Mutations in a nanobody modelled against YbaB

The site on YbaB, a nucleoid-associated protein from Actinomycetes, posed a problem of mixed chemistry. Its largely helical surface set small nonpolar side chains among aspartate and glutamate, so a binder had to cover hydrophobic patches without burying carboxylates that lacked a partner.

Target sequence: MTAPQESAEQPAVAPNAARSTRYAAEAALVARNVATIERVQQTLRDLRKKWASIDVHMESAEGDVQLSVNHHGRLMSLSLAPGCTTRYTNEGLEQVISTTLQAAVADAYAEREVIEQHAEEAAREAAKLLDNLQ

Starting nanobody: QVQLVESGGGLVQAGGSLRLSCAASGFTFIILIGWWYRQAPGKEREWVAAITWQSGKTWYADSVKGRFTISRDNAKNTVYLQMNSLKPEDTAVYYCNVLALTEPGSPGRYWGQGTQVTVSA

All structures and all changes in binding came from computation, and none from measurement. Residues were numbered sequentially along each chain, without an antibody numbering scheme. In each round, a script mutated the best design so far, the incumbent, and the variant was compared with it.

Round 1. L32N and I33Y were introduced together in CDR1, where Leu32 had rested on target Ala106 and Ile33 on Ala106 and Ala110. The pair gave a predicted loss and was discarded. The variant could not be placed reliably on the target, and this round alone could not assign the loss to either mutation.

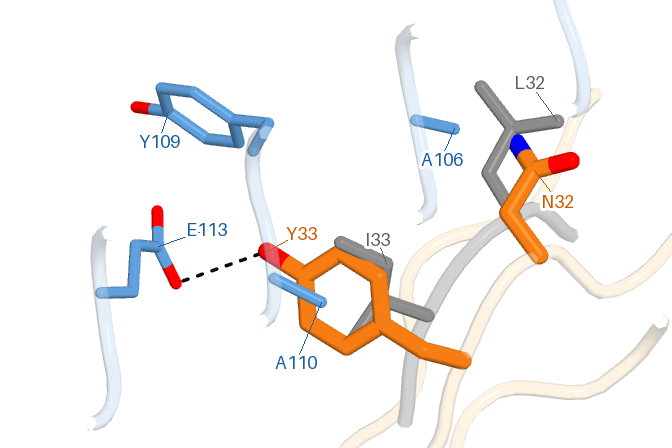
L32N and I33Y near target Ala106, Tyr109, Ala110 and Glu113, with old side chains gray, new ones orange and target residues blue. These views use one predicted model apiece and draw its polar contacts as dashes; the description keeps to bonds found in a majority of the models.

Round 2. I33Y was tested alone, replacing the isoleucine that lay against target Ala106 and Ala110. It was computed to be unfavorable, and the starting design remained the incumbent. No dependable binding geometry emerged. One possibility was that the aromatic ring was too large for the space over the alanines in this arrangement.

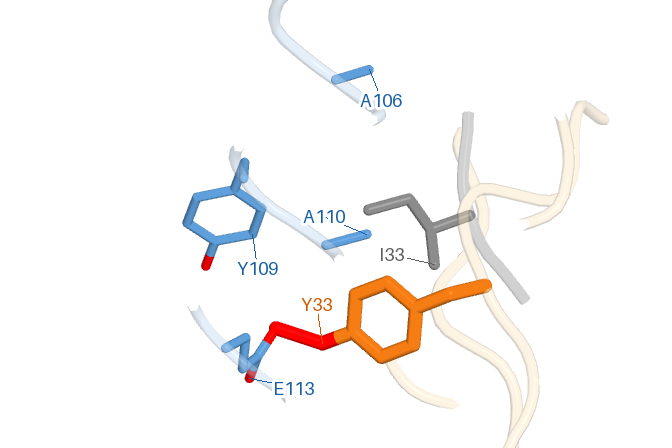
I33Y beside target Ala106, Tyr109, Ala110 and Glu113.

Round 3. L32N, on its own, put a polar amide in place of the leucine touching target Ala106. The mutation was predicted to be harmful and was dropped. Asn32 only grazed target Ala106, Tyr109 and Ala110, so it had apparently surrendered a hydrophobic contact without finding a hydrogen bond in return.

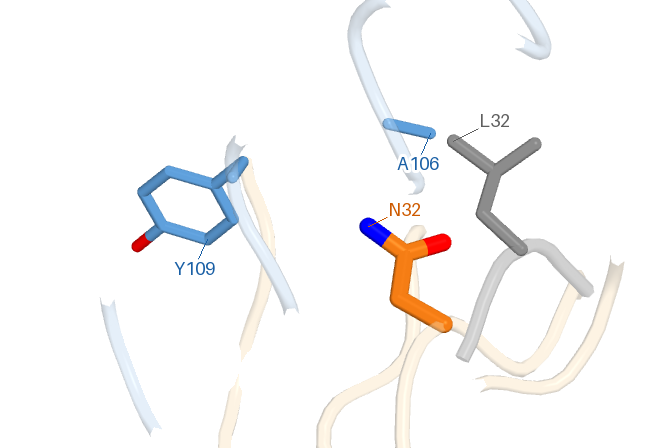
L32N with target Ala106 and Tyr109.

Round 4. T52V removed a hydroxyl from CDR2, where Thr52 had contacted target Asp107 and hydrogen-bonded to it. A predicted loss followed, leaving the incumbent unchanged. Val52 lay against target Ala110 and Glu111 instead, and binder Ser55 also lost its hydrogen bond to Asp107. Because valine nearly matches threonine in shape, the missing hydroxyl was the likely cause.

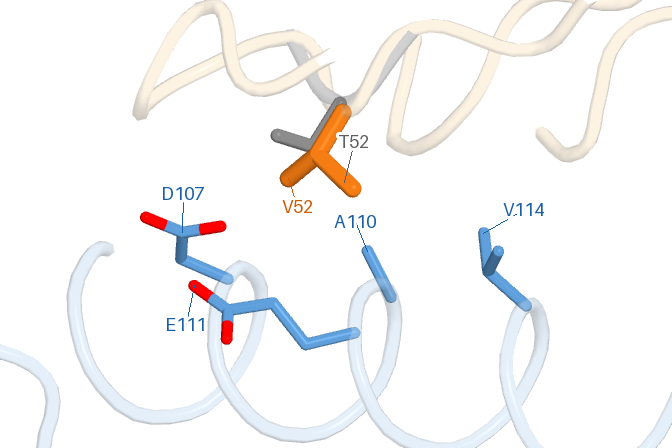
T52V with target Asp107, Ala110, Glu111 and Val114, the old binder overlaid on the new pose.

Round 5. I33Y was combined with P107Y in CDR3. Ile33 had touched target Ala106 and Ala110, whereas binder Pro107 had no lasting contact with the target. The predicted loss was large, and neither mutation was kept. The model gave no trustworthy pose, so contacts could not explain why the pair fared worse than I33Y alone.

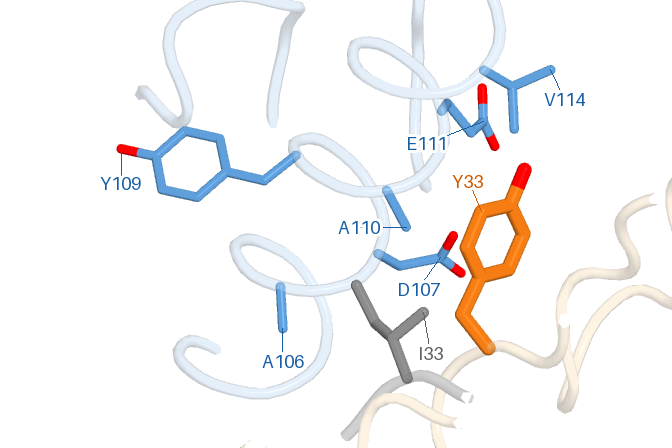
I33Y among target Ala106, Asp107, Tyr109, Ala110, Glu111 and Val114.

Round 6. S55K in CDR2 was paired with R109I in CDR3. Ser55 had hydrogen-bonded to target Asp107, and binder Arg109 had formed a salt bridge with target Glu113. The combination was computed to be unfavorable and was set aside. Lys55 hydrogen-bonded to the backbone of target His57 and, along with binder Gln54, touched target Met58, while Ile109 found no regular partner. These contacts probably failed to replace the two interactions with carboxylates, although the separate costs were unresolved.

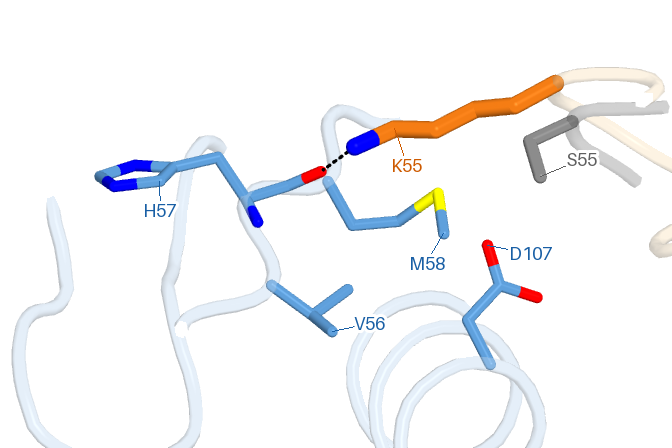
S55K with target Val56, His57, Met58 and Asp107.

Round 7. S55D exchanged the serine hydrogen-bonded to target Asp107 for an aspartate. It was predicted to be very harmful, and the incumbent stood. The variant's position on the target was uncertain. Replacing a hydrogen-bond donor with a like charge beside Asp107 plausibly added repulsion to the loss of the bond.

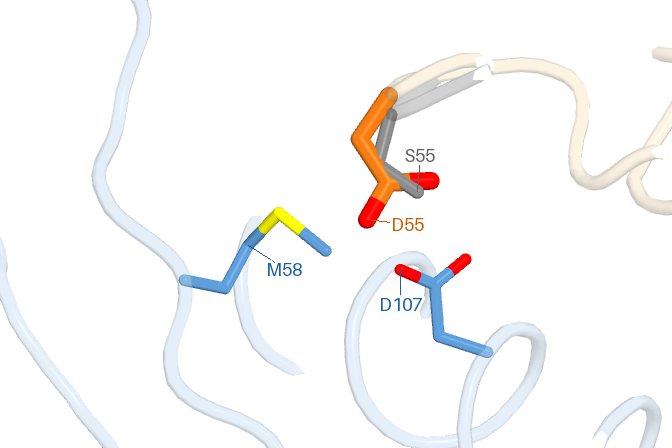
S55D with target Met58 and Asp107, the variant overlaid on the earlier design's pose.

Round 8. W59V shrank the CDR2 tryptophan that had spanned target Ala110, Glu111 and Val114. The result was a large predicted loss, so Trp59 stayed. No reliable complex was obtained. Valine, though hydrophobic, presumably could not cover the stretch of helix reached by the broad indole ring.

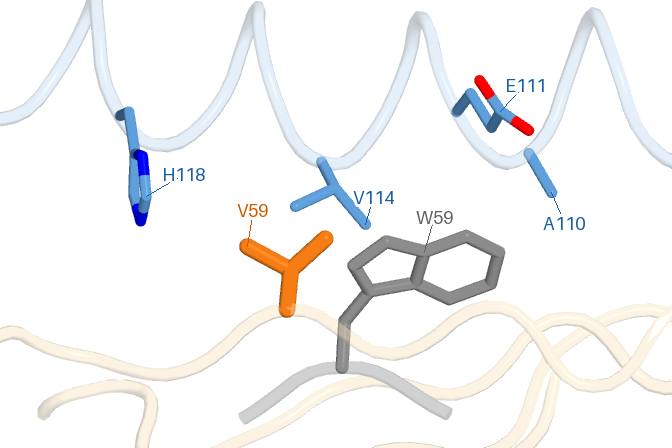
W59V facing target Ala110, Glu111, Val114 and His118.

Round 9. S55H placed an imidazole where Ser55 had hydrogen-bonded to target Asp107. This was computed to be strongly unfavorable and was not retained. The model did not settle on a credible pose. Taken with the aspartate and lysine variants, the result suggested that the starting arrangement suited a small, neutral donor here, although lysine had not been tested alone.

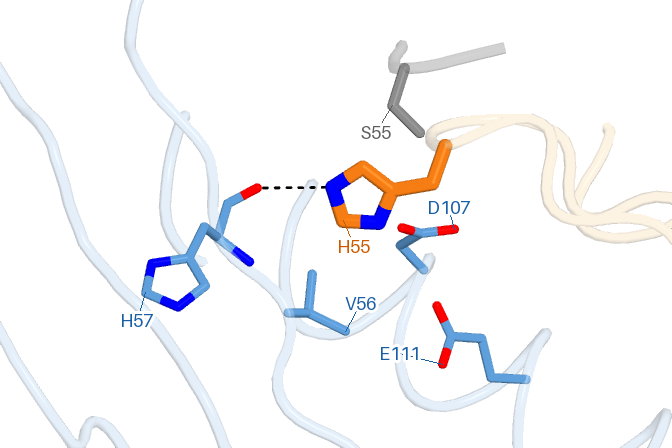
S55H with target Val56, His57, Asp107 and Glu111.

Round 10. T52S removed a methyl group from the threonine that both contacted and hydrogen-bonded to target Asp107. It yielded a predicted gain, and the variant became the incumbent. Ser52 kept the hydrogen bond while the binder shifted, bringing Leu32 against target Gln102 and Ala103, and binder Gln54 against target Met58. Comparison with T52V suggested that the hydroxyl was the useful group and that the methyl had hindered a better seating.

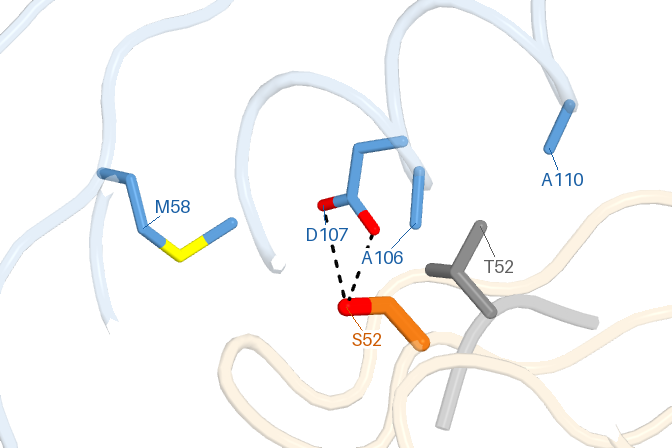
T52S with target Met58, Ala106, Asp107 and Ala110.

Round 11. I30T and I33Y were made in CDR1 of the Ser52 design. Ile30 had merely brushed target Thr99, and Ile33 now lay on target Ala106 and Asp107. Together they were predicted to be helpful, and both were carried forward. The binder shifted again, with Tyr33 against target Asp107, Ala110 and Glu111, and Thr30 making no sustained contact. Binder Trp35 traded target Tyr109 for Val114, framework Tyr37 gained a hydrogen bond to target Gln117, and framework Trp47 gained contact with target His118. Leu32 left Gln102 and Ala106. Ser52, Thr30 or both may have allowed a geometry that accommodated the tyrosine, but neither new mutation could be credited alone.

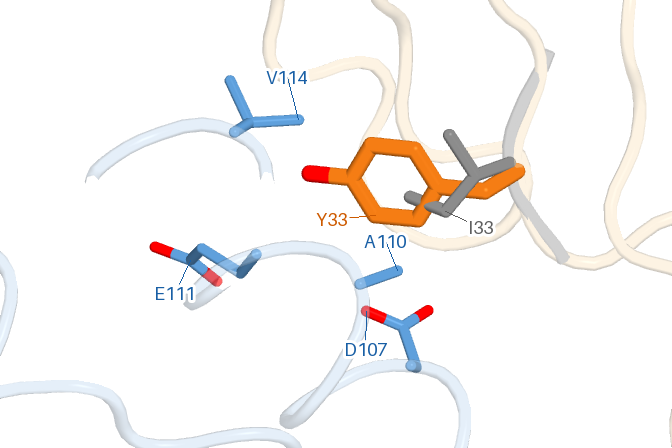
I33Y with target Asp107, Ala110, Glu111 and Val114, the old binder overlaid on the new pose.

Round 12. L32N was applied to the new incumbent, in which Leu32 touched target Ala103. Here it was computed to be favorable and was adopted. Asn32 hydrogen-bonded to the target backbone at Ala103 and Asp107 and nestled against Ala106 and Asp107. Binder Leu101 picked up Ala103, while binder Pro107 lost contact with target Gln102 and Ala106. The shifted pose had apparently given the amide the partners it lacked in round 3.

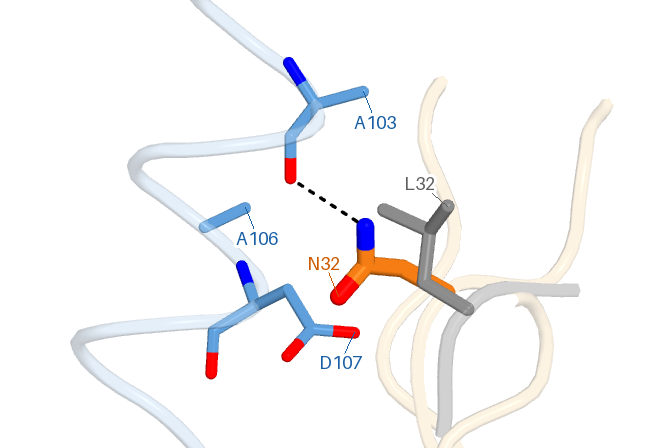
L32N with target Ala103, Ala106 and Asp107.

Round 13. K57Q neutralized the CDR2 lysine that formed a salt bridge with target Glu111. A large predicted loss resulted, and Lys57 was retained. The variant had no well-defined placement. Since glutamine can still donate hydrogen bonds, the lysine's positive charge, perhaps with its longer reach, was probably what mattered.

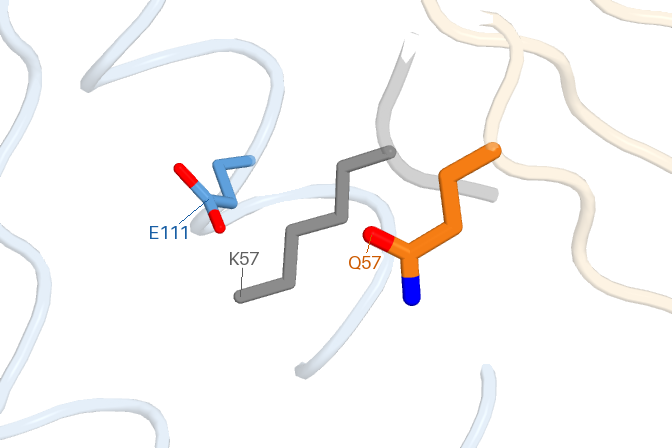
K57Q with target Glu111.

Round 14. T30G stripped the side chain from a CDR1 residue that had no persistent target contact. The mutation was predicted to be very harmful and was rejected. Gly30 likewise made no persistent contact, and binder Phe29 reached target Thr99, but Asn32 lost its contacts with target Ala106 and Asp107, including the hydrogen bond to the Asp107 backbone. The effect appeared indirect, with glycine perhaps loosening the loop that positioned Asn32.

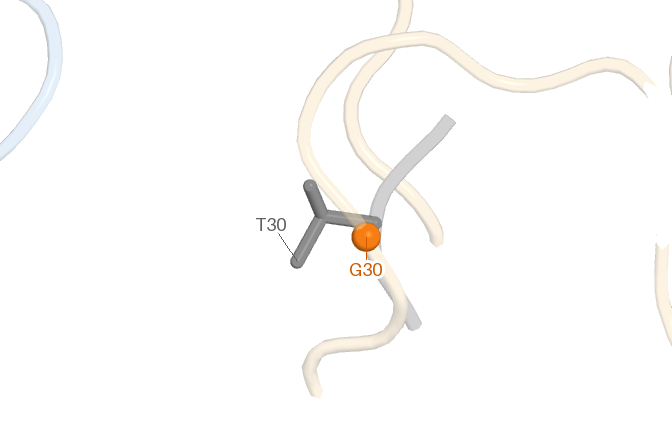
T30G, with no target residue close enough to be drawn.

Round 15. P107Y replaced the CDR3 proline, which by then only skimmed target Gln102. It was predicted to be harmless but brought no clear benefit, so the incumbent was kept. Tyr107 contacted target Ala106 while binder Leu101 lost target Ala103, and the two changes may have cancelled.

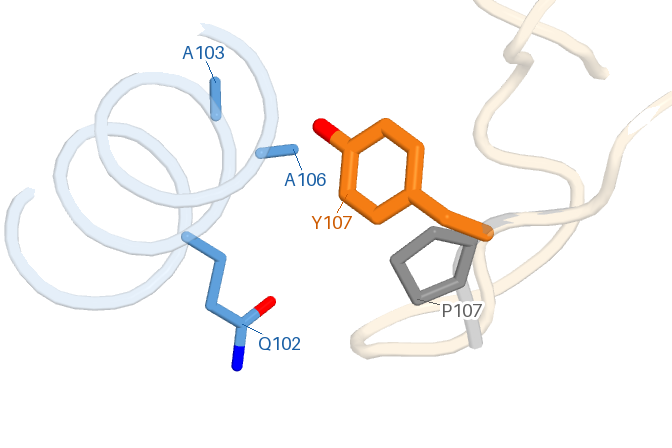
P107Y with target Gln102, Ala103 and Ala106.

The best design overall came from round 12 and carried I30T, L32N, I33Y and T52S. It showed a large predicted gain over the starting nanobody, and its interface was modelled with confidence.

Final nanobody: QVQLVESGGGLVQAGGSLRLSCAASGFTFTINYGWWYRQAPGKEREWVAAISWQSGKTWYADSVKGRFTISRDNAKNTVYLQMNSLKPEDTAVYYCNVLALTEPGSPGRYWGQGTQVTVSA

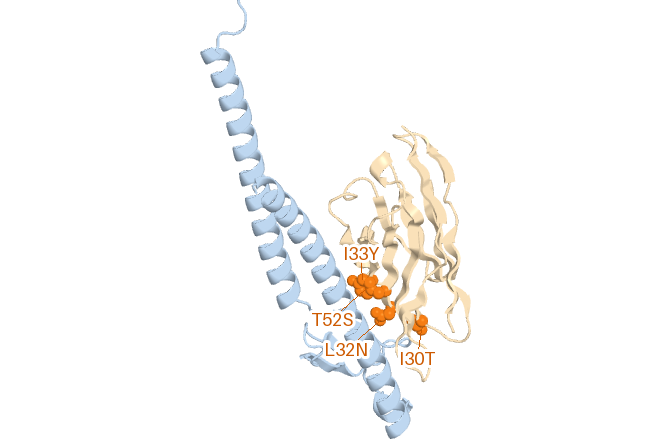
The final complex, with the target pale blue, the binder pale orange and side chains that differed from the start as orange spheres.

The predictions favored a binder that answered the target's carboxylates with specific partners: a small hydroxyl at binder position 52 for Asp107, and a positive charge at 57 for Glu111. Binder Arg109 also paired with target Glu113, but was never mutated alone. Broad aromatics covered the helix. Trp59 lay over target Lys50, Glu111, Val114 and Ile115, supported by the unmutated Trp35 and Trp47 around Val114 and Tyr37 at Gln117. In CDR1, the favored combination was Tyr33 over target Asp107 and Ala110, Asn32 bonding to the target backbone, and Thr30 apparently supporting the loop.

The predictions disfavored removing the hydroxyl at binder position 52, neutralizing 57, shrinking 59 or placing glycine at 30. They also disfavored aspartate or histidine at 55, although these were tested only in the starting arrangement. Tyr33 and Asn32 were each predicted to be harmful in the starting design and entered only after the pose had moved, so their value appeared to depend on the residues around them.